Designing an antibody Fv against arsenate reductase

The target was arsenate reductase (glutaredoxin) from Bacteroidota: MIRVYHNPRCTKSREAVKYLEEKGVEAQVVEYMKEPLTPNELEVILDALDMEPMELIRTNEAIWKEEFKGKELDDDELILAMIEYPKLMQRPIVMNGDKAVVARPAEKSDEVL

The starting antibody Fv had these variable domains: VH: QVQLQESGPGLVKPSETLSLTCTVSGFSVTTSIIHWVRQAPGKGLEWLGVIYPNGITNYNTPFTSRLTISVDTSKNQFSLKLSSVTAADTAVYYCARSLASPFQHWGQGTLVTVSS VL: EIVLTQSPDFQSVTPKEKVTITCRASQSVGKYLHWYQQKPDQSPKLLIKHASTLLSGIPSRFSGSGSGTDFTLTINSLEAEDAATYYCQQVYGNPWTFGQGTKLEIK

Structure prediction before any mutation:
Amino acid sequence: MIRVYHNPRCTKSREAVKYLEEKGVEAQVVEYMKEPLTPNELEVILDALDMEPMELIRTNEAIWKEEFKGKELDDDELILAMIEYPKLMQRPIVMNGDKAVVARPAEKSDEVL
Amino acid sequence: QVQLQESGPGLVKPSETLSLTCTVSGFSVTTSIIHWVRQAPGKGLEWLGVIYPNGITNYNTPFTSRLTISVDTSKNQFSLKLSSVTAADTAVYYCARSLASPFQHWGQGTLVTVSS
Amino acid sequence: EIVLTQSPDFQSVTPKEKVTITCRASQSVGKYLHWYQQKPDQSPKLLIKHASTLLSGIPSRFSGSGSGTDFTLTINSLEAEDAATYYCQQVYGNPWTFGQGTKLEIK
Repeated sequence: MIRVYHNPRCTKSREAVKYLEEKGVEAQVVEYMKEPLTPNELEVILDALDMEPMELIRTNEAIWKEEFKGKELDDDELILAMIEYPKLMQRPIVMNGDKAVVARPAEKSDEVL
Repeated sequence: QVQLQESGPGLVKPSETLSLTCTVSGFSVTTSIIHWVRQAPGKGLEWLGVIYPNGITNYNTPFTSRLTISVDTSKNQFSLKLSSVTAADTAVYYCARSLASPFQHWGQGTLVTVSS
Repeated sequence: EIVLTQSPDFQSVTPKEKVTITCRASQSVGKYLHWYQQKPDQSPKLLIKHASTLLSGIPSRFSGSGSGTDFTLTINSLEAEDAATYYCQQVYGNPWTFGQGTKLEIK
């Protein structure tokens, strides 16, 4: 089952959902802004992405600069930061089984289809 | 300086709605994650739920039908409403702020007694 | 729901003793477990985050250890001001839960 971790207010996220629809790919759309991920769910996503937590963080966000930048945070703290502040997490994420990509551009989704 | 303070009526009648506010200062209300926790007299801590900056809430399972957590950013206030209360809802109610971590900042708590 | 069971429920202790409090989770919570201290008529105070990281300003006689299902809070050389109730909390799964608490009293 293909999953798309989706922010409907993000243009790239909408483009990824549209791209998959146009290819006839059936995907579960997960609106993680509405229902926060658990630490376990995000750890599974990070493993599928083959990324360290810091690599998935959008460091240009105001909340990052205000509350997190310059602090020594371990992986667990970075995971909780993305759960508590979902805007910190790069999106969209297209996941198929144990593989995932940040679909920027949407065509990167082909790597896991 | 981060501060949280709970307020509300000390006494609520059974079947009525318990209504509390958490007034905050020293941090941005629009980026704050606020949790509510309660503690019945002589008992342990019970997590009730959370509100995120975008207004999304998550409630502990027993409370999903009775609990509403909300925010009024113009007043720097968070609110808790618990409907259809019974004596089992008698507790000290706390609001707490989280930041990538557990509850580092707590309000002082307010006791609510549910009694006829 | 992830249940946290603390042990002991209550302990009467002598100053300068080493005190050990355990917290057992009903399933693995990784290192997403925190410890709080609560004195009578006060709100809880965070002591240790993520199983073992001591918060700034907390005396070094406090330490935490463990991961997965078995966690320990240790107070080396207890002081009278440490008389309080201690709670563990998991933030791994929804709903977030606390242990039932461990009350320490001074002899």

Residues marked HC or LC belong to the antibody's heavy or light chain, numbered sequentially along each, and unmarked residues belong to the target. Nothing was measured at the bench; all structures and changes in binding were computed.

The site was largely helical, with acidic side chains around the nonpolar F68, L80 and Y85. At the start, CDR-H1 and CDR-H3 met E84 and Y85, CDR-H2 reached the loop from M33 to P36, and the light chain covered P39 to E43 and D76 to L80. Salt bridges joined HC R97 to E67 and LC K49 to E77. Each step was compared with the parent sequence, the best design up to then.

Step 1. HC P53->V in CDR-H2 and LC Y92->Q in CDR-L3 made predicted binding stronger. The valine lay against Y85 as the proline had. The glutamine kept the tyrosine's packing on P39 and N40, and its flexible amide hydrogen-bonded to the N40 backbone, a possible source of the gain. Both replacements were kept.

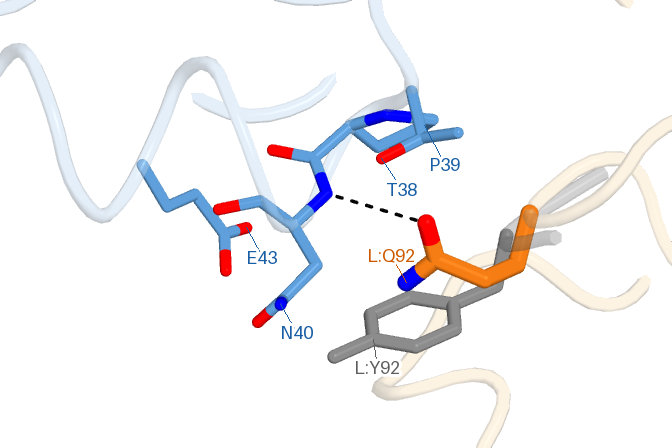
LC Y92->Q is shown near P39 and N40, with the old side chain gray, the new one orange and target residues blue. These views use one predicted model apiece and draw its polar contacts as dashes; some don't hold up in repeat predictions, and the text doesn't count them.

Step 2. With HC T31->I in CDR-H1 and HC S98->K in CDR-H3, predicted binding was far weaker. The threonine had rested on I63, and the serine had grazed E84 and Y85. Lysine may have been too long for that space, but the complex could not be modelled reliably.

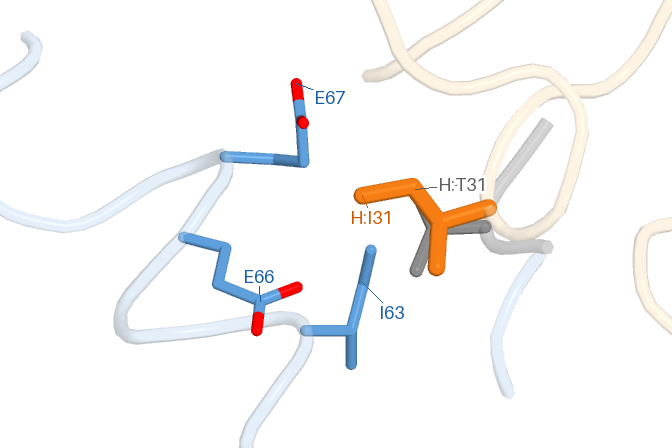
HC T31->I is shown with I63, E66 and E67.

Step 3. HC I33->T in CDR-H1, HC I56->V in CDR-H2 and HC A100->S in CDR-H3 gave stronger predicted binding. Where isoleucine had only packed, HC T33 hydrogen-bonded to the E84 backbone and, through its own backbone, to Y85. HC H35, HC Y52 and HC S98 also gained contacts with E84, suggesting that a smaller, polar residue let this region fit more closely. The valine met K34, while HC S100 exchanged contacts with A81 and E84 for F68 and E77. The replacements shared the credit, and all were carried forward.

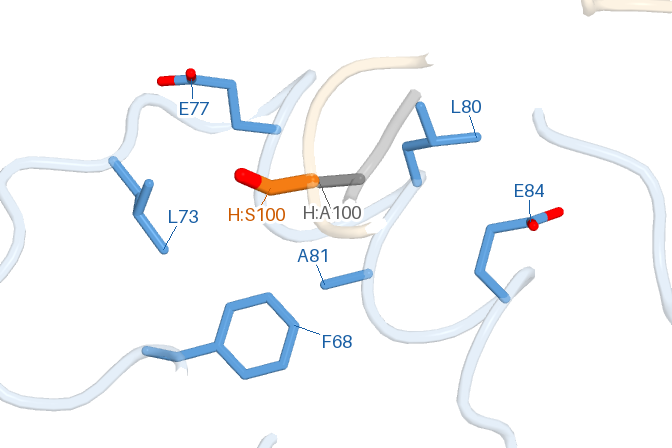
HC A100->S is shown among F68, E77, A81 and E84.

Step 4. The reversion HC V53->P, paired with LC K31->R in CDR-L1, left predicted binding far weaker. The proline still touched Y85, and the arginine made a salt bridge to D76, which lysine had scarcely reached. However, HC T33 lost its hold on E84 and Y85, which may have outweighed the new charge pair.

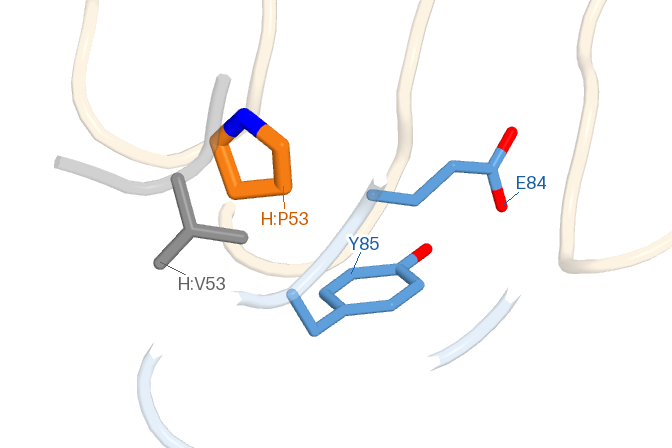
HC V53->P is shown beside E84 and Y85.

Step 5. Predicted binding was far weaker after HC T31->I and, in CDR-L1, LC Y32->D. The threonine had made only light contact, but the tyrosine had spanned P39, E43, D76 and I79, hydrogen-bonding to both acids. Aspartate would probably repel those acids, though no dependable structure emerged to show it.

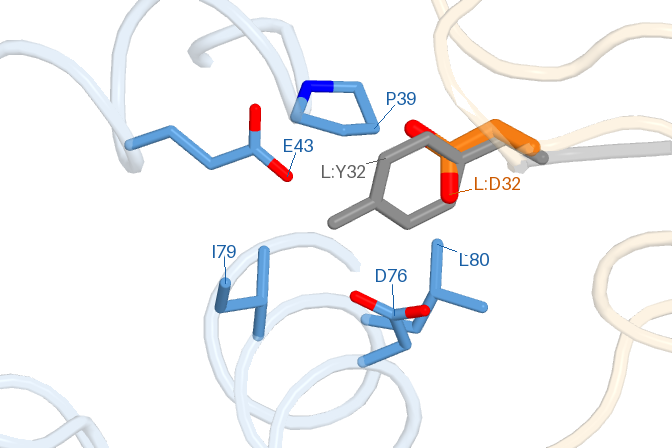
LC Y32->D is shown with P39, E43, D76 and I79.

Step 6. HC T33->I with HC V56->W made predicted binding much weaker. Isoleucine packed on E84 and Y85 without the threonine's hydrogen bonds, and HC H35, HC Y52 and HC S98 lost contacts with E84. This mirrored step 3, although the tryptophan, which lay on P36 instead of K34, may also have contributed.

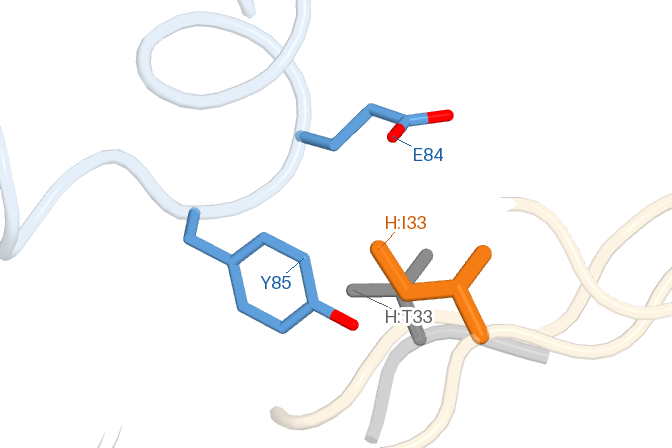
HC T33->I is shown next to E84 and Y85.

Step 7. HC S98->R and HC L99->N in CDR-H3, plus the framework replacement LC K49->N, gave far weaker predicted binding. In the parent sequence, the serine bonded to E84 and Y85, the leucine lay against E67, F68 and Y85, and the lysine paired with E77. The variant's placement was uncertain, so crowding, lost nonpolar surface and lost charge were all possible causes.

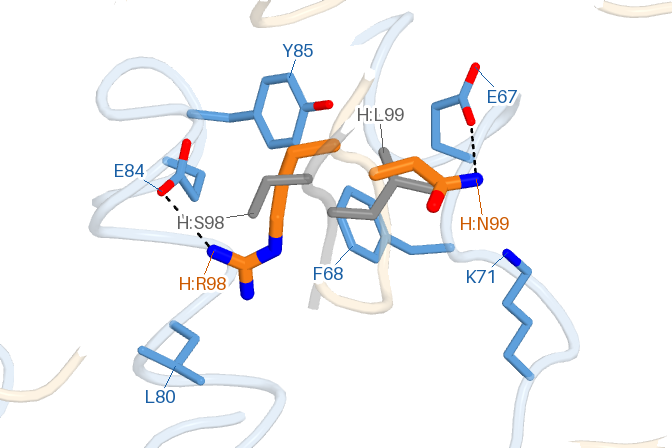
HC L99->N and HC S98->R are shown with E67, F68, E84 and Y85.

Step 8. After HC S100->M and LC Y32->F, predicted binding was again far weaker. Methionine extended the serine's packing to L73 and A81. Phenylalanine kept much of the ring contact but had no hydroxyl to offer E43 and D76, and HC T33 came away from E84 and Y85. Added packing apparently did not repay the lost hydrogen bonds.

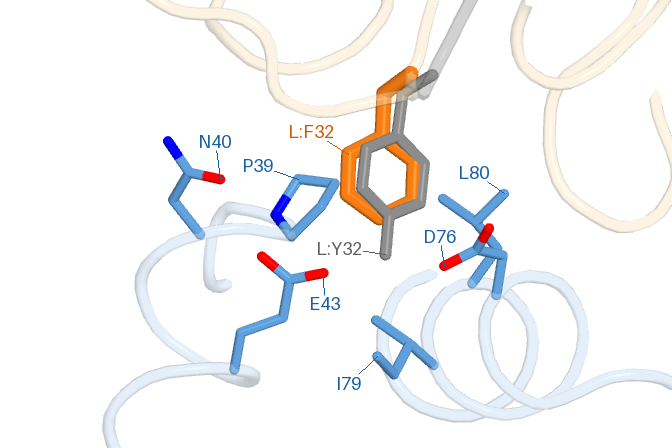
LC Y32->F is shown among P39, E43, D76 and L80.

Step 9. HC V53->P with HC Q104->E in CDR-H3 made predicted binding far stronger. The contacts did not explain this: proline met Y85 as valine had, and neither residue at HC 104 steadily touched the target. Both replacements entered the parent sequence. The same proline had appeared in step 4, a warning against judging one replacement by the result of a pair.

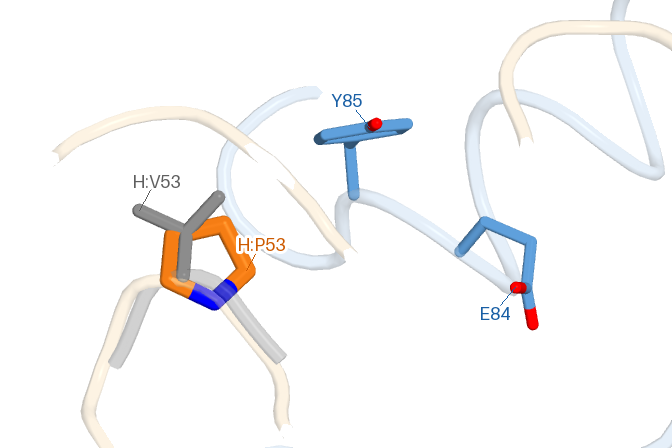
HC V53->P is shown with E84 and Y85.

Step 10. HC S32->W in CDR-H1 and LC H50->T in CDR-L2 led to weaker predicted binding. Despite its size, the tryptophan only brushed E67 and Y85. The histidine had covered D76, E77 and L80, whereas threonine reached just D76, so lost coverage was a plausible cause.

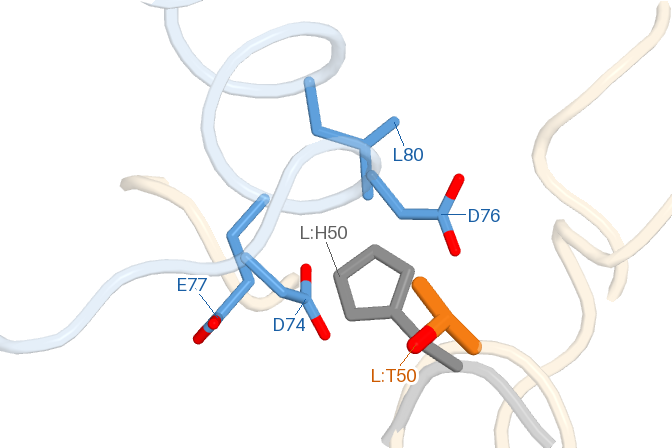
LC H50->T is shown near D76, E77 and L80.

Step 11. The CDR-H1 replacements HC F27->T and HC S32->N made predicted binding far weaker. The old residues had hardly touched the target, and the new ones made no lasting contact, yet HC T33 lost its bonds to E84 and Y85. One or both positions may have supported the loop's shape.

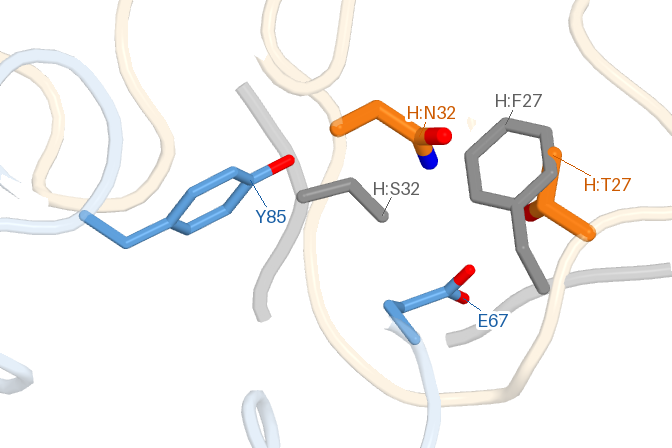
HC F27->T and HC S32->N are shown with E67 and Y85.

Step 12. With HC H35->Y in CDR-H1, HC V56->D and LC Q92->L, predicted binding was much weaker. The replacements removed side chains that had hydrogen-bonded to E84 and the N40 backbone, and put a charge where valine had packed on K34. Without a trustworthy model of the complex, the cause stayed open.

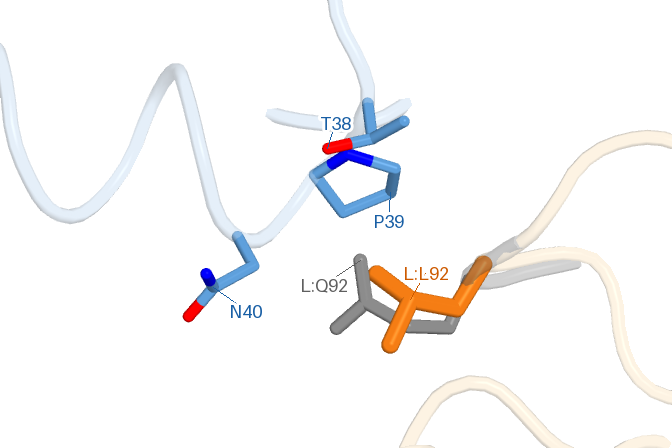
LC Q92->L, laid onto the parent's pose, is shown near T38, P39 and N40.

Step 13. HC R97->M and HC S98->I in CDR-H3, together with LC Q92->L, also gave far weaker predicted binding. The variant could not be placed with confidence. Its nonpolar side chains could not have supplied the former salt bridge to E67 or the hydrogen bonds to E84 and N40, which probably mattered on so polar a surface.

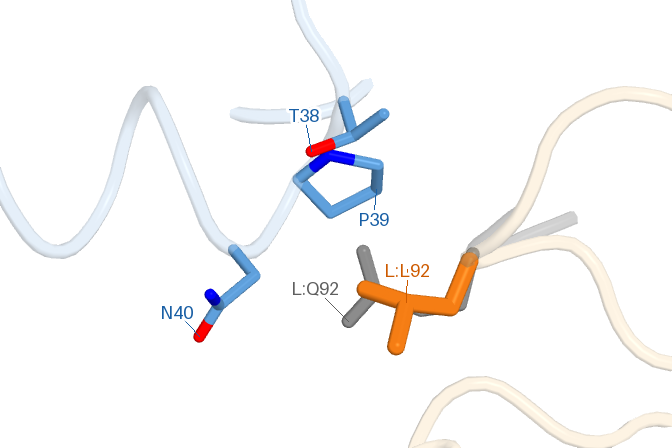
LC Q92->L is shown beside T38, P39 and N40.

Step 14. HC L99->K and LC Q92->S left predicted binding far weaker. Lysine gained a salt bridge to E67, but gave up the leucine's packing on F68 and Y85 and sat near the like charge of K71. Serine retained only a bond between its backbone and that of N40, and HC T33 lost its contacts. The aromatic patch seemed better served by leucine.

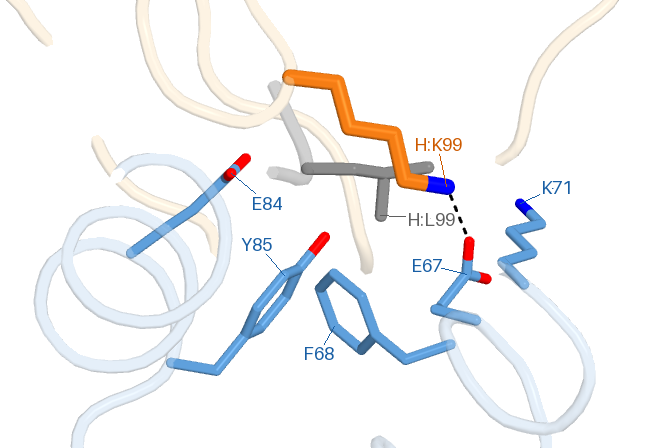
HC L99->K is shown among E67, F68, K71 and Y85.

Step 15. Predicted binding became far weaker with HC S98->K and HC S100->Y. One serine had fitted against E84 and Y85, the other against F68 and E77. No reliable arrangement was found for the variant, perhaps because the larger side chains overfilled the space around CDR-H3.

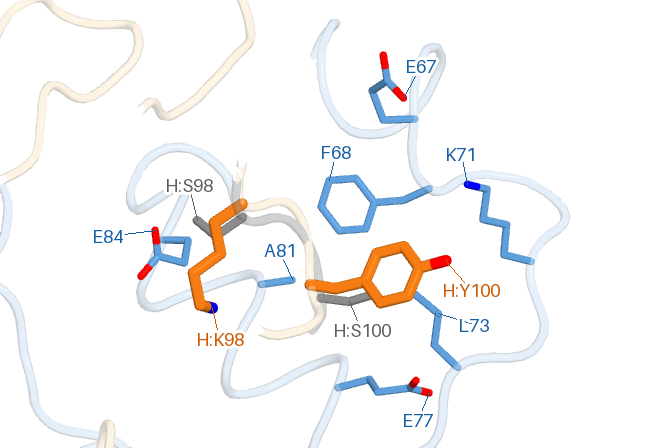
HC S100->Y and HC S98->K are shown with F68, E77 and E84.

Step 16. HC T31->I with LC V91->L in CDR-L3 gave weaker predicted binding. Isoleucine packed on A62, I63 and E66 but lacked the threonine's hydrogen bond to E66. Leucine touched L80 as valine had, while LC H50 lost L80, LC Y32 lost D76 and HC N54 lost its bond to M33. The extra bulk may have displaced these contacts.

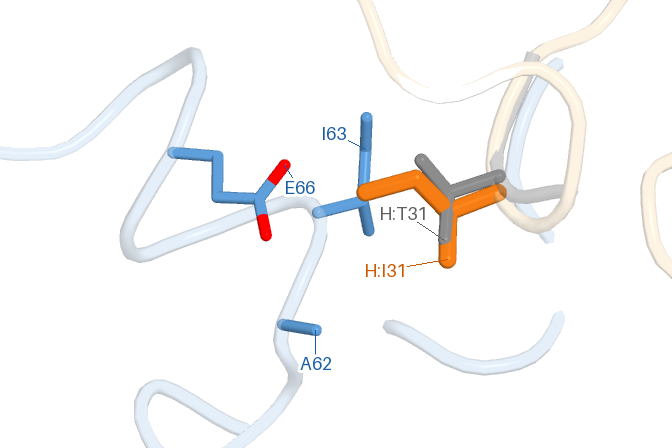
HC T31->I is shown next to A62, I63 and E66.

Step 17. After HC T31->F and HC T33->F, predicted binding was far weaker. The threonines had hydrogen-bonded to E66 and the E84 backbone, respectively. Large rings without hydroxyls probably fitted poorly there, although the modelled complex was too uncertain to tell.

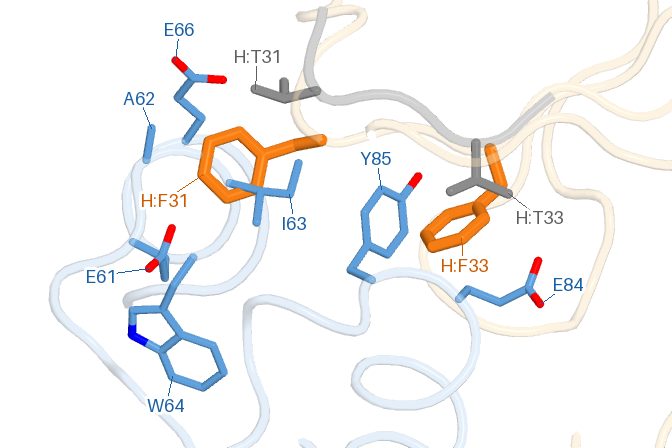
HC T31->F and HC T33->F, laid onto the parent's pose, are shown with I63, E66, E84 and Y85.

Step 18. HC L99->P and HC S100->A made predicted binding much weaker. Of the leucine's partners, proline kept only F68, and alanine merely skimmed F68 and E77. HC R97 and HC S98 also lost packing, suggesting that CDR-H3 had shifted, possibly under proline's backbone constraint.

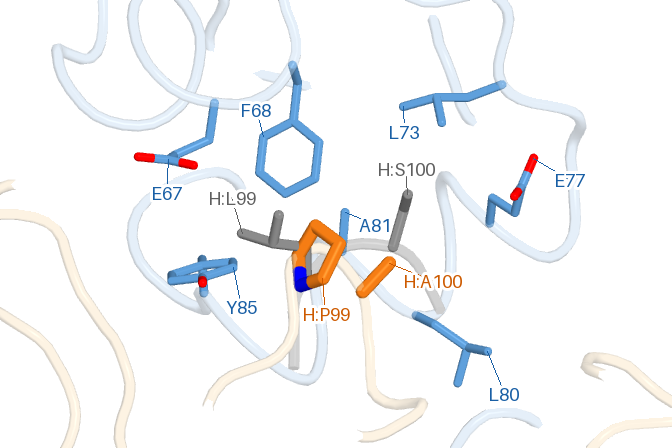
HC L99->P and HC S100->A are shown among E67, F68, E77 and Y85.

The best design came from step 9, with predicted binding far stronger than at the start. It carried HC I33->T, HC I56->V, HC A100->S, HC Q104->E and LC Y92->Q, with HC P53 restored.

Its sequence was: VH: QVQLQESGPGLVKPSETLSLTCTVSGFSVTTSTIHWVRQAPGKGLEWLGVIYPNGVTNYNTPFTSRLTISVDTSKNQFSLKLSSVTAADTAVYYCARSLSSPFEHWGQGTLVTVSS VL: EIVLTQSPDFQSVTPKEKVTITCRASQSVGKYLHWYQQKPDQSPKLLIKHASTLLSGIPSRFSGSGSGTDFTLTINSLEAEDAATYYCQQVQGNPWTFGQGTKLEIK

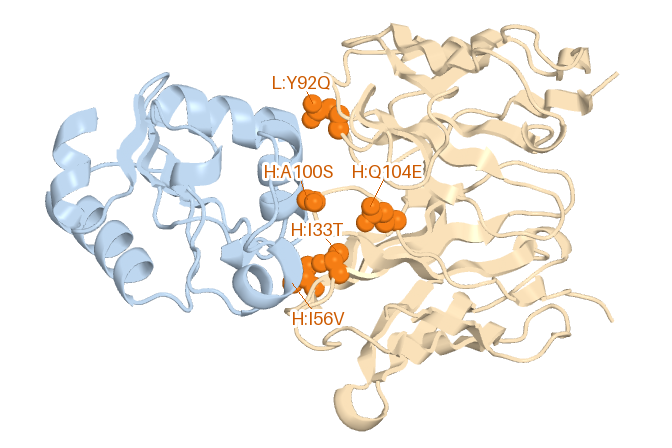
The final complex is shown with the target pale blue, the binder pale orange and side chains that differ from the start as orange spheres.

The predictions favored a close, hydrogen-bonded fit around E84 and Y85, made by the small polar HC T33 and HC S98 together with HC H35. Beside these, they favored nonpolar HC L99 on F68 and Y85, a small serine at HC 100, and positive HC R97 and LC K49 facing E67 and E77. Elsewhere the preferred side chains combined packing with polarity: HC T31 at I63 and E66, LC Y32 at E43 and D76, LC H50 over D76, E77 and L80, and LC Q92 at P39 and N40.

The predictions argued against bulk at HC 33, HC 98 and HC 100, and against trading hydrogen bonds for nonpolar contact or for a new salt bridge. Replacements that barely reached the target also accompanied large changes in either direction. Because replacements always came in groups, each preference for a single position remained an inference.